# A minibinder against a Flavobacterium lumazine-binding protein

The target was a lumazine-binding protein from Flavobacterium, possibly a single domain of it.

Target sequence: MRKLFAMLAIMSITLFVSCGKESGPEGVAKSFIESTTKGDFDEAKKYCDETTGQMIGMAGGMMTPEQKAEAKKKDVKVEIISSDVKEDKAVVKYKVIAEGEDSAEKTMDLKKVDGDWKVTMNKEGKK

Starting binder, 82 residues: GLTVEEYIDIFRDNDLDDIIDIFEKLGAAGGSEKLKAFLKLVKEYKEAEDEEAIEEAEEKLREFLEEVQKEKAKKKKKKKKQ

Backbone model:
């Protein structure tokens, strides 16, 4: 019954399938920043903790639907440069590319909430 | 939604630098003078260093948020009364 051992090995490779960029801190940070800069706040809230999501909702309430649509047309892109992951916390370095101009390099803090990476406003080592 | 005081607590208790930068880009891209004005007040509050400056910036921010909440309440009533 050697085929049973092969199936156990396949199940062990599930780590390999779970390594999608979209679920790691870099993918989550990228999705959050892209959604927010495009004014897609319902999407952005999926990638951040509750406090950050409340701030997103506040900012969205200060924009009209027309202003959100205008922001989306700007074709803002996010480039992930690197990340530093320590246990349940991560710092992702990125820059925003809009209209052929790059921003300065910035960081985004993330933490694990119930096993999922979420953008947070709390920086490690600050207070 | 949160109360005005709950939002003030969030601004006081958290590091907003990363989020403010993203919101500034959003406000510029969408042409939202209201979002820009809001972010200016948040930055003034976070950058205030003495007690008087902190209190003044906080009061300006509170007044801004109270007006935003009033506008939302008026729109909600108008919608329901049609």
């Amino acid at each position: 019954m050697r085929k049973l051992f092969a199936m156990l090995a396949i199940m062990s490779i599930t780590l390999f399938v779970s390594c999608g960029k979209e679920s790691g801190p870099e993918g989550v940070a990228k999705s959050f920043i892209e959604s927010t800069t495009k004014g897609d706040f319902d999407e952005a809230k999926k990638y951040c903790d509750e406090t950050t999501g409340q701030m997103i909702g506040m900012a969205g309430g200060m924009m009209t639907p027309e202003q959100k649509a205008e922001a989306k047309k700007k074709d803002v892109k996010v480039e992930i440069i690197s990340s530093d992951v320590k246990e349940d916390k991560a710092v992702v370095k990125y820059k925003v590319i809009a209209e052929g101009e790059d921003s300065a390099e910035k960081t985004m803090d993330l933490k694990k909430v119930d096993g999922d990476w979420k953008v947070t406003m709390n920086k490690e080592g600050k207070k | 939604g949160l109360t005005v005081e709950e939002y003030i607590d969030i601004f006081r208790d958290n590091d907003l630098d990363d989020i403010i930068d993203i919101f500034e880009k959003l406000g510029a891209a969408g042409g939202s003078e209201k979002l820009k004005a809001f972010l200016k007040l948040v930055k003034e509050y976070k950058e205030a260093e003495d007690e008087e400056a902190i209190e003044e910036a906080e009061e300006k921010l509170r007044e801004f948020l109270e007006e935003v909440q009033k506008e939302k309440a008026k729109k909600k009533k108008k919608k329901k009364k049609q």

The site combined a methionine-rich helical surface (Met55, Met58, Met62), a nonpolar patch around Phe32 and Phe41, and a loop bearing Met121, Lys123 and Lys126. The binder met it with four helices and their loops. All structures and outcomes here came from a predictive model, and real binding may differ.

## Trial 1: p.Asp15Val and p.Ile19Leu

Together, p.Asp15Val and p.Ile19Leu came out level with the starting design in the prediction and were not kept. Binder loop residue Asp15 had formed a salt bridge with target Lys126; valine lost it but made a backbone hydrogen bond with target Met121. In helix 2, Leu19 traded the target's Phe32 and Met121 for Met55. Gains and losses may have cancelled.

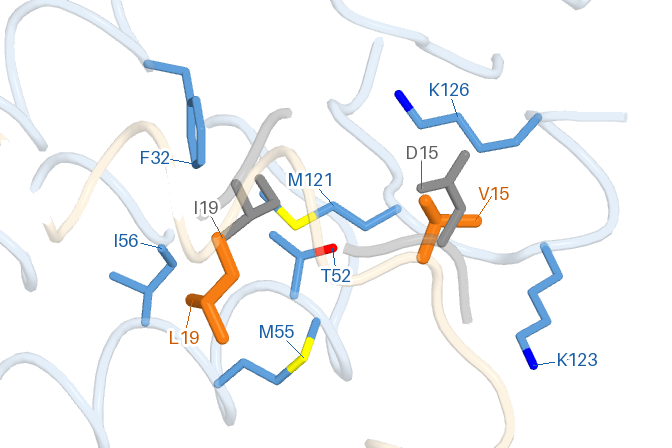
Binder mutations p.Asp15Val and p.Ile19Leu near target Phe32, Met55, Met121 and Lys126, with old side chains gray, new ones orange and target residues blue. Each close-up shows one of several predicted models, with close polar atoms joined by dashes; the text counts only contacts that most of the models share.

## Trial 2: p.Ile19Met and p.Phe64Leu

The predicted effect of p.Ile19Met with p.Phe64Leu was neutral, leaving the running best unchanged. The longer, flexible methionine kept isoleucine's contacts with target Phe32 and Met121 and also reached Thr52 and Met108. In helix 4, however, Leu64 lost the hold that phenylalanine had on target Met62, and binder Asp15 lost its salt bridge.

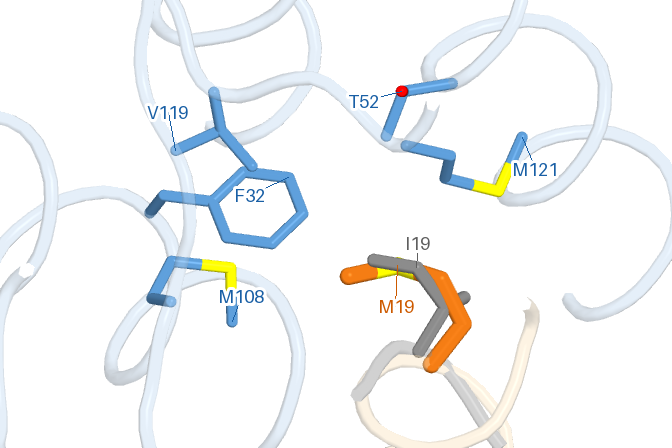
Binder mutation p.Ile19Met among target Phe32, Thr52, Met108 and Met121.

## Trial 3: p.Asp18Thr and p.Gly30Lys

Combining p.Asp18Thr and p.Gly30Lys made no appreciable predicted difference, and both were dropped. In helix 2, Thr18 replaced a salt bridge to target Lys123 with packing on Met121. Binder loop residue Gly30 had only grazed the target, whereas lysine lay against Gln67, Glu70 and Ala71 and hydrogen-bonded to the Glu70 backbone. These additions may have merely offset the lost ion pair.

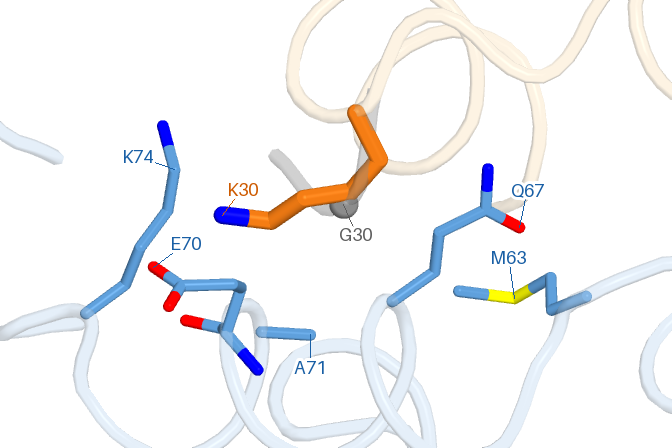
Binder mutation p.Gly30Lys beside target Gln67, Glu70 and Ala71.

## Trial 4: p.Tyr7Asn

The mutation p.Tyr7Asn came out even in the prediction and was set aside. In helix 1, tyrosine had rested on target Gln54 and Met58, while the smaller asparagine retained only Met58. Binder Ile10 now reached Gln54, and binder Arg12 and Asp13 made backbone hydrogen bonds to target Lys123, which may have compensated.

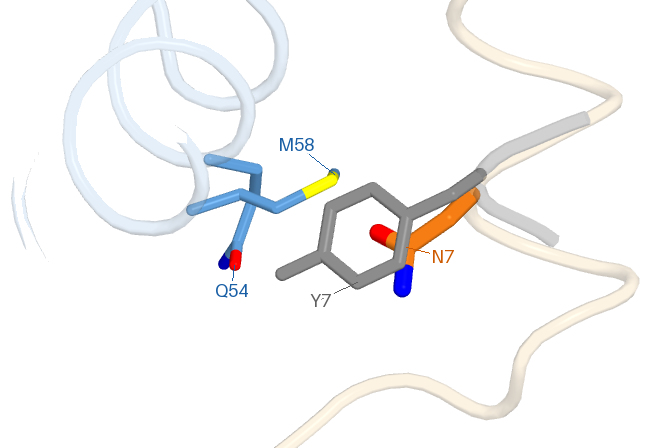
Binder mutation p.Tyr7Asn next to target Gln54 and Met58.

## Trial 5: p.Lys72Met

With p.Lys72Met, the design came out ahead in the prediction and became the running best. In helix 4, lysine had scarcely reached target Gly61, but methionine packed against it. Glycine leaves the helix backbone exposed, and an uncharged side chain can plausibly cover that surface without the cost of desolvating a charge. The binder also shifted, bringing its Tyr7 onto target Met55 and its Asp21 into a salt bridge with Lys123, so the benefit may not have been purely local.

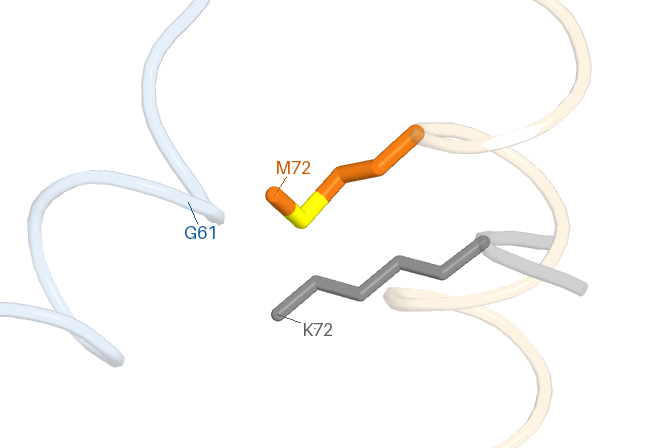
Binder mutation p.Lys72Met opposite target Gly61.

## Trial 6: p.Tyr7Leu

The predicted effect of p.Tyr7Leu was negative, so tyrosine stayed. In the running best, binder Tyr7 hydrogen-bonded to the backbone of target Gln54 and packed on Gln54, Met55 and Met58. Leucine, shorter and with no polar group, kept only Met58. Asparagine had been tolerated before tyrosine made that bond, suggesting that the ring's value depended on how the binder sat.

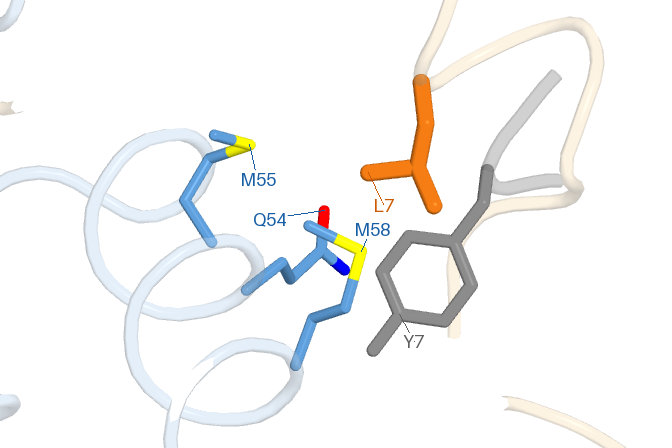
Binder mutation p.Tyr7Leu near target Gln54, Met55 and Met58.

## Trial 7: p.Gly31Ala and p.Lys34Val

The pair p.Gly31Ala and p.Lys34Val came out behind in the prediction and was discarded. Binder loop residue 31 lost a faint touch on target Gln67, while Val34 in helix 3 packed on target Met62, as lysine had. These contacts explained little. Alanine may have restricted the loop, or the β-branched valine may have suited the helix poorly.

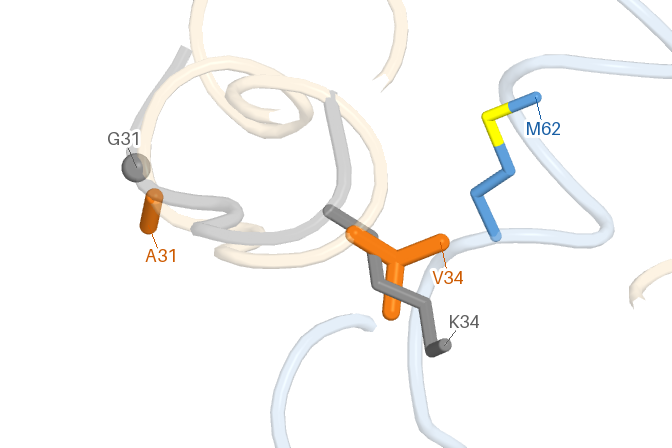
Binder mutations p.Lys34Val and p.Gly31Ala, with target Met62.

## Trial 8: p.Lys25Glu

The charge reversal p.Lys25Glu had a neutral predicted effect and was not adopted. In helix 2, lysine had hydrogen-bonded to the backbone of target Thr107 but sat near the like charge of Lys123. Glutamate instead paired with target Lys106 and packed on Val96. The binder moved and its Asp21 lost the bridge to Lys123, though Asp15 gained one, so the ion pairs appeared largely to reshuffle.

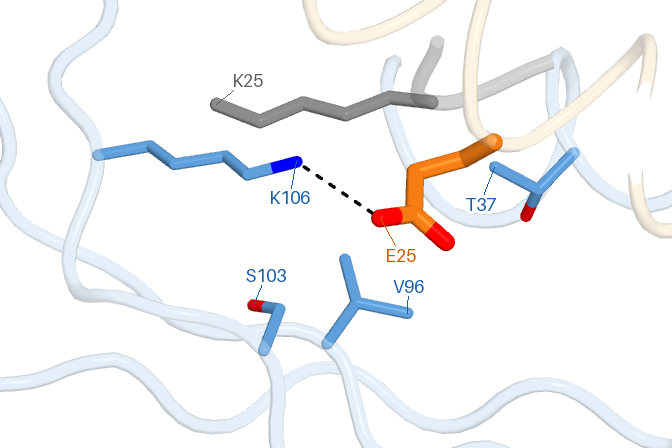
Binder mutation p.Lys25Glu near target Val96 and Lys106, with the old binder laid onto the new pose.

## Trial 9: p.Gln69Met

The design carrying p.Gln69Met tied with the running best in the prediction and did not replace it. Glutamine in helix 4 had no lasting target contact, whereas methionine reached target Met58. Binder Tyr7 and Leu65 already covered that residue, perhaps leaving little to gain.

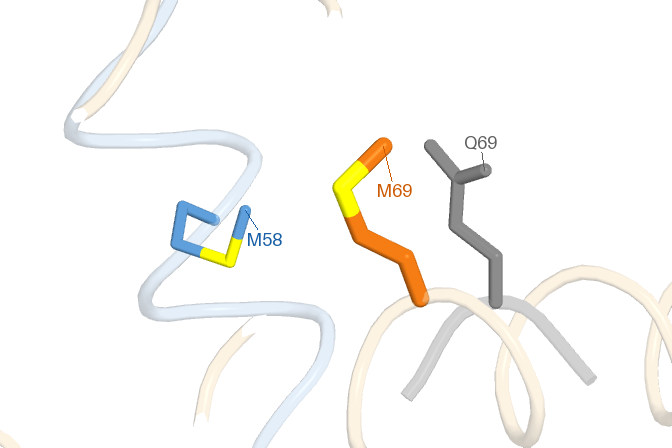
Binder mutation p.Gln69Met beside target Met58.

## Trial 10: p.Asp18Gly and p.Lys34Met

For p.Asp18Gly with p.Lys34Met, the predicted effect was again neutral, and neither was retained. Binder Asp18 had packed on target Met121 and Lys123 and hydrogen-bonded to the Lys123 backbone; glycine only brushed Tyr94, Thr107 and Met108. Binder Met34 preserved the contact with target Met62. As the binder repositioned, its Asp15 took over the salt bridge to Lys123 from Asp21, suggesting that these aspartates could stand in for one another.

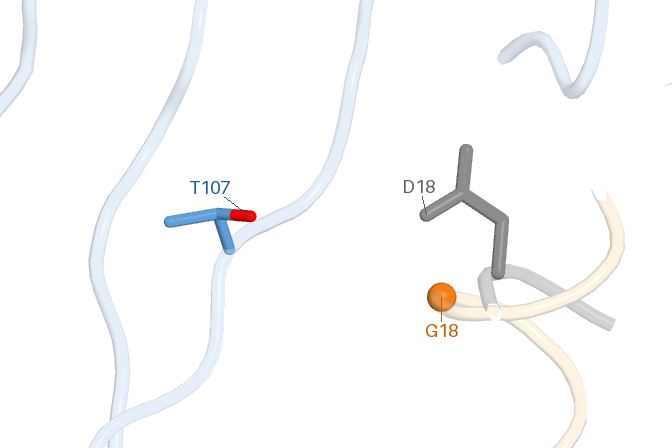
Binder mutation p.Asp18Gly near target Thr107, with the old binder laid onto the new pose.

## Trial 11: p.Ala29Leu and p.Lys75Arg

The predicted effect of p.Ala29Leu with p.Lys75Arg was positive, and both entered the running best. Binder loop residue Ala29 had touched target Met63; leucine instead nestled among Thr37, Ala71, Lys74 and Val76, with a backbone hydrogen bond to Lys74. In helix 4, Lys75 had hardly met the target, while arginine, a versatile donor, hydrogen-bonded to the backbone of target Gly61. Either the added nonpolar burial or this bond could have helped, as could the accompanying shift of the binder.

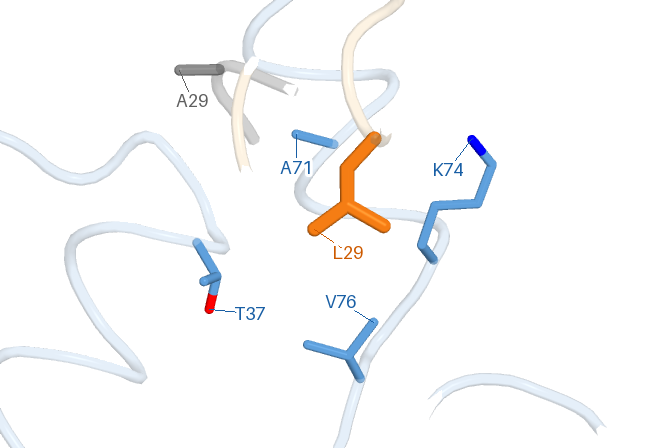
Binder mutation p.Ala29Leu among target Thr37, Ala71, Lys74 and Val76, with the old binder laid onto the new pose.

## Trial 12: p.Asp15Ser and p.Leu65Met

Introducing p.Asp15Ser and p.Leu65Met left the design far behind in the prediction, and both were rejected. Serine lost aspartate's contact with target Lys126, while Met65 in helix 4 stayed on target Met58, as leucine had. The binder shifted, its Leu16 and Asp18 lost contacts, and its Asp21 approached the like charge of target Asp109. Since valine had been tolerated at position 15, this rearrangement seemed a likelier cause than the missing charge alone.

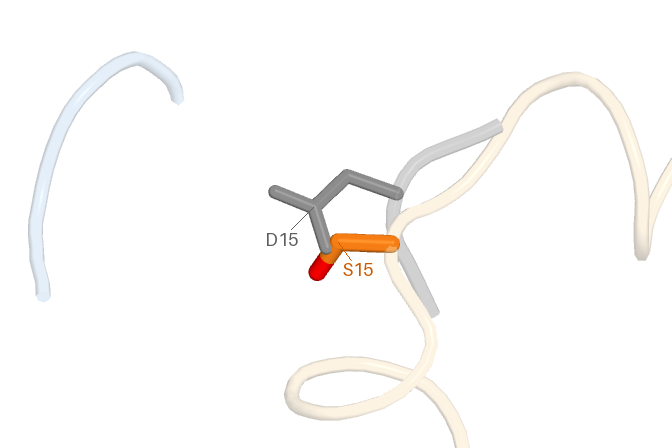
Binder mutation p.Asp15Ser, with the old binder laid onto the new pose and no target residue close enough to draw.

## Trial 13: p.Leu2Gln and p.Tyr7His

Together, p.Leu2Gln and p.Tyr7His had a negative predicted effect and went no further. Near the binder's N terminus, glutamine gave up leucine's packing on target Gln54. Histidine kept tyrosine's hydrogen bond to the Gln54 backbone and its contact with Met58, but packed on Met55 instead of Gln54. The bond alone evidently did not suffice, although the two mutations and a shift in pose could not be disentangled.

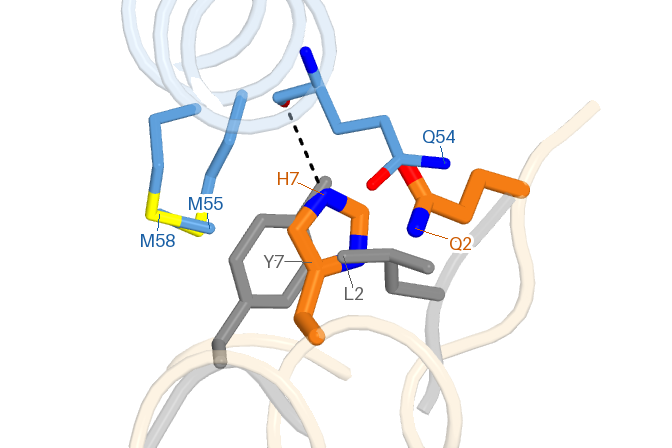
Binder mutations p.Tyr7His and p.Leu2Gln near target Gln54, Met55 and Met58.

## Trial 14: p.Ile10Gln and p.Leu29Thr

The design with p.Ile10Gln and p.Leu29Thr came out far behind in the prediction, so the running best stood. In helix 1, Gln10 still touched target Thr51 and Met55, but set a polar amide where isoleucine had been. Binder Thr29 kept only packing on target Lys74, losing Thr37, Ala71, Val76 and the backbone hydrogen bond. Both mutations made a nonpolar contact site more polar, and either could have caused the drop.

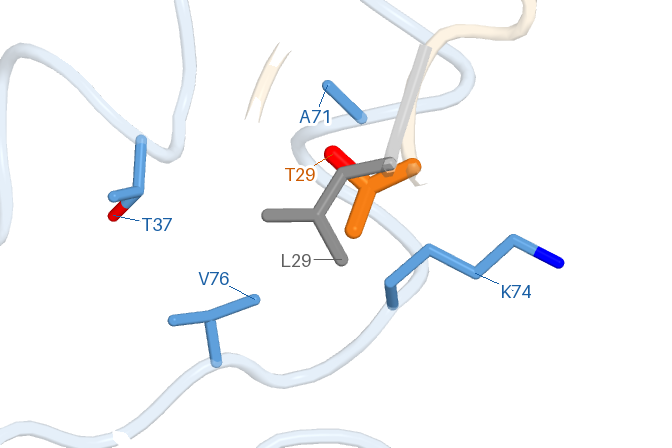
Binder mutation p.Leu29Thr beside target Thr37, Ala71, Lys74 and Val76.

## Trial 15: p.Phe11Leu and p.Ile22Leu

With p.Phe11Leu and p.Ile22Leu, the design came out ahead in the prediction, and both were carried forward. In helix 1, Leu11 barely reached target Met55, on which phenylalanine had packed. In helix 2, Ile22 had contacted target Ile33, Thr36, Tyr94 and Met108, whereas leucine settled against Thr52, Ile56 and Met121. The binder shifted, and its Asp18 regained the hydrogen bond to the target's Lys123 backbone. A better fit of side-chain shapes was a plausible reason, though neither mutation was tested alone.

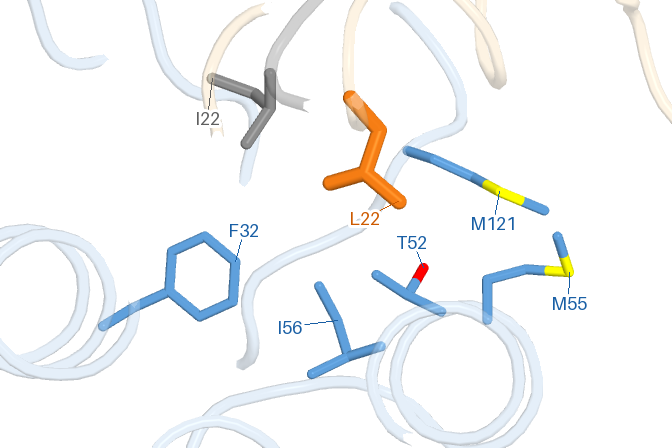
Binder mutation p.Ile22Leu near target Thr52, Ile56 and Met121, with the old binder laid onto the new pose.

## Trial 16: p.Phe23Leu and p.Leu35Trp

The predicted effect of p.Phe23Leu with p.Leu35Trp was negative, and neither was kept. In helix 2, Phe23 had covered target Met55 and Ala59, but leucine only skimmed Met55. In helix 3, the bulkier Trp35 retained target Ala59 while losing Met62 and Met63, and binder Leu26 lost target Phe41. Shrinking one side chain and enlarging the other probably spoiled the central packing.

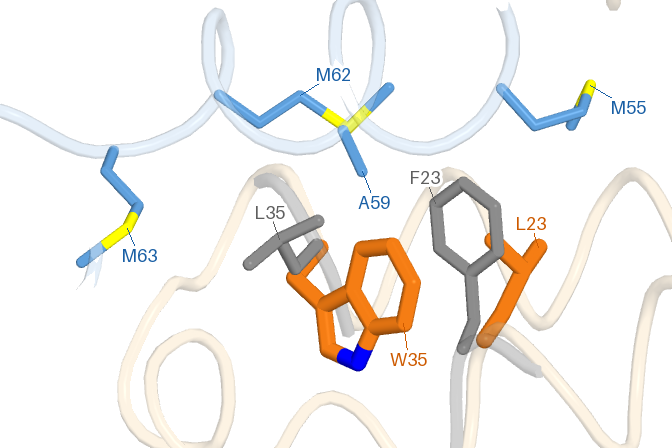
Binder mutations p.Leu35Trp and p.Phe23Leu against target Met55, Ala59, Met62 and Met63.

## The overall best design

The best design, from trial 15, carried p.Phe11Leu, p.Ile22Leu, p.Ala29Leu, p.Lys72Met and p.Lys75Arg. It came out far ahead of the start in the prediction, with a confidently modelled interface.

Final sequence: GLTVEEYIDILRDNDLDDIIDLFEKLGALGGSEKLKAFLKLVKEYKEAEDEEAIEEAEEKLREFLEEVQKEMAKRKKKKKKQ

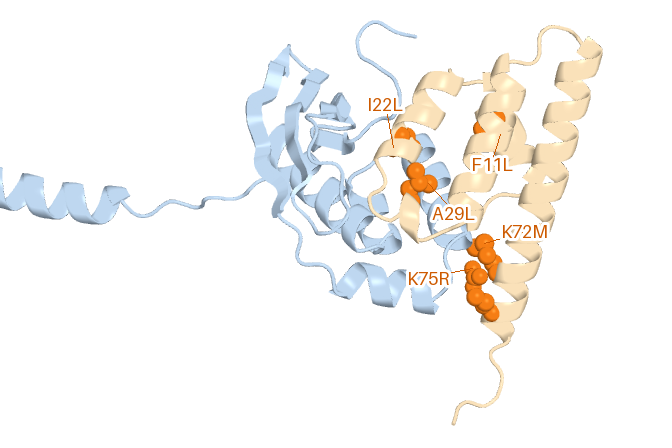
The whole final complex, with the target pale blue, the binder pale orange and side chains that differ from the start as orange spheres.

## What the predictions favored

The predictions favored close nonpolar packing over the target's methionines. Binder Ile10 and Phe23 covered Met55, Leu35 and Phe38 lay on Met62, and Leu22 fitted against Thr52, Ile56 and Met121. Binder Tyr7 combined packing on target Gln54 and Met58 with a hydrogen bond to the Gln54 backbone.

At target Gly61, they favored methionine at binder position 72, the only gain traced to a single mutation, with Arg75 as a hydrogen-bond donor. Leucine at position 29 accompanied a gain and its replacement a large loss, although it was not among the final contacts. Binder Asp15, Asp18 and Asp21 complemented target Lys123 and Lys126, but individual salt bridges seemed interchangeable.

Changes to avoid, as modelled, were leucine at binder position 7 and, as pairs, polar residues at 10 and 29, Ser15 with Met65, Gln2 with His7, Ala31 with Val34, and Leu23 with Trp35. New contacts alone often brought no predicted gain, so this target appeared to favor well-fitted side chains that kept the central nonpolar packing intact.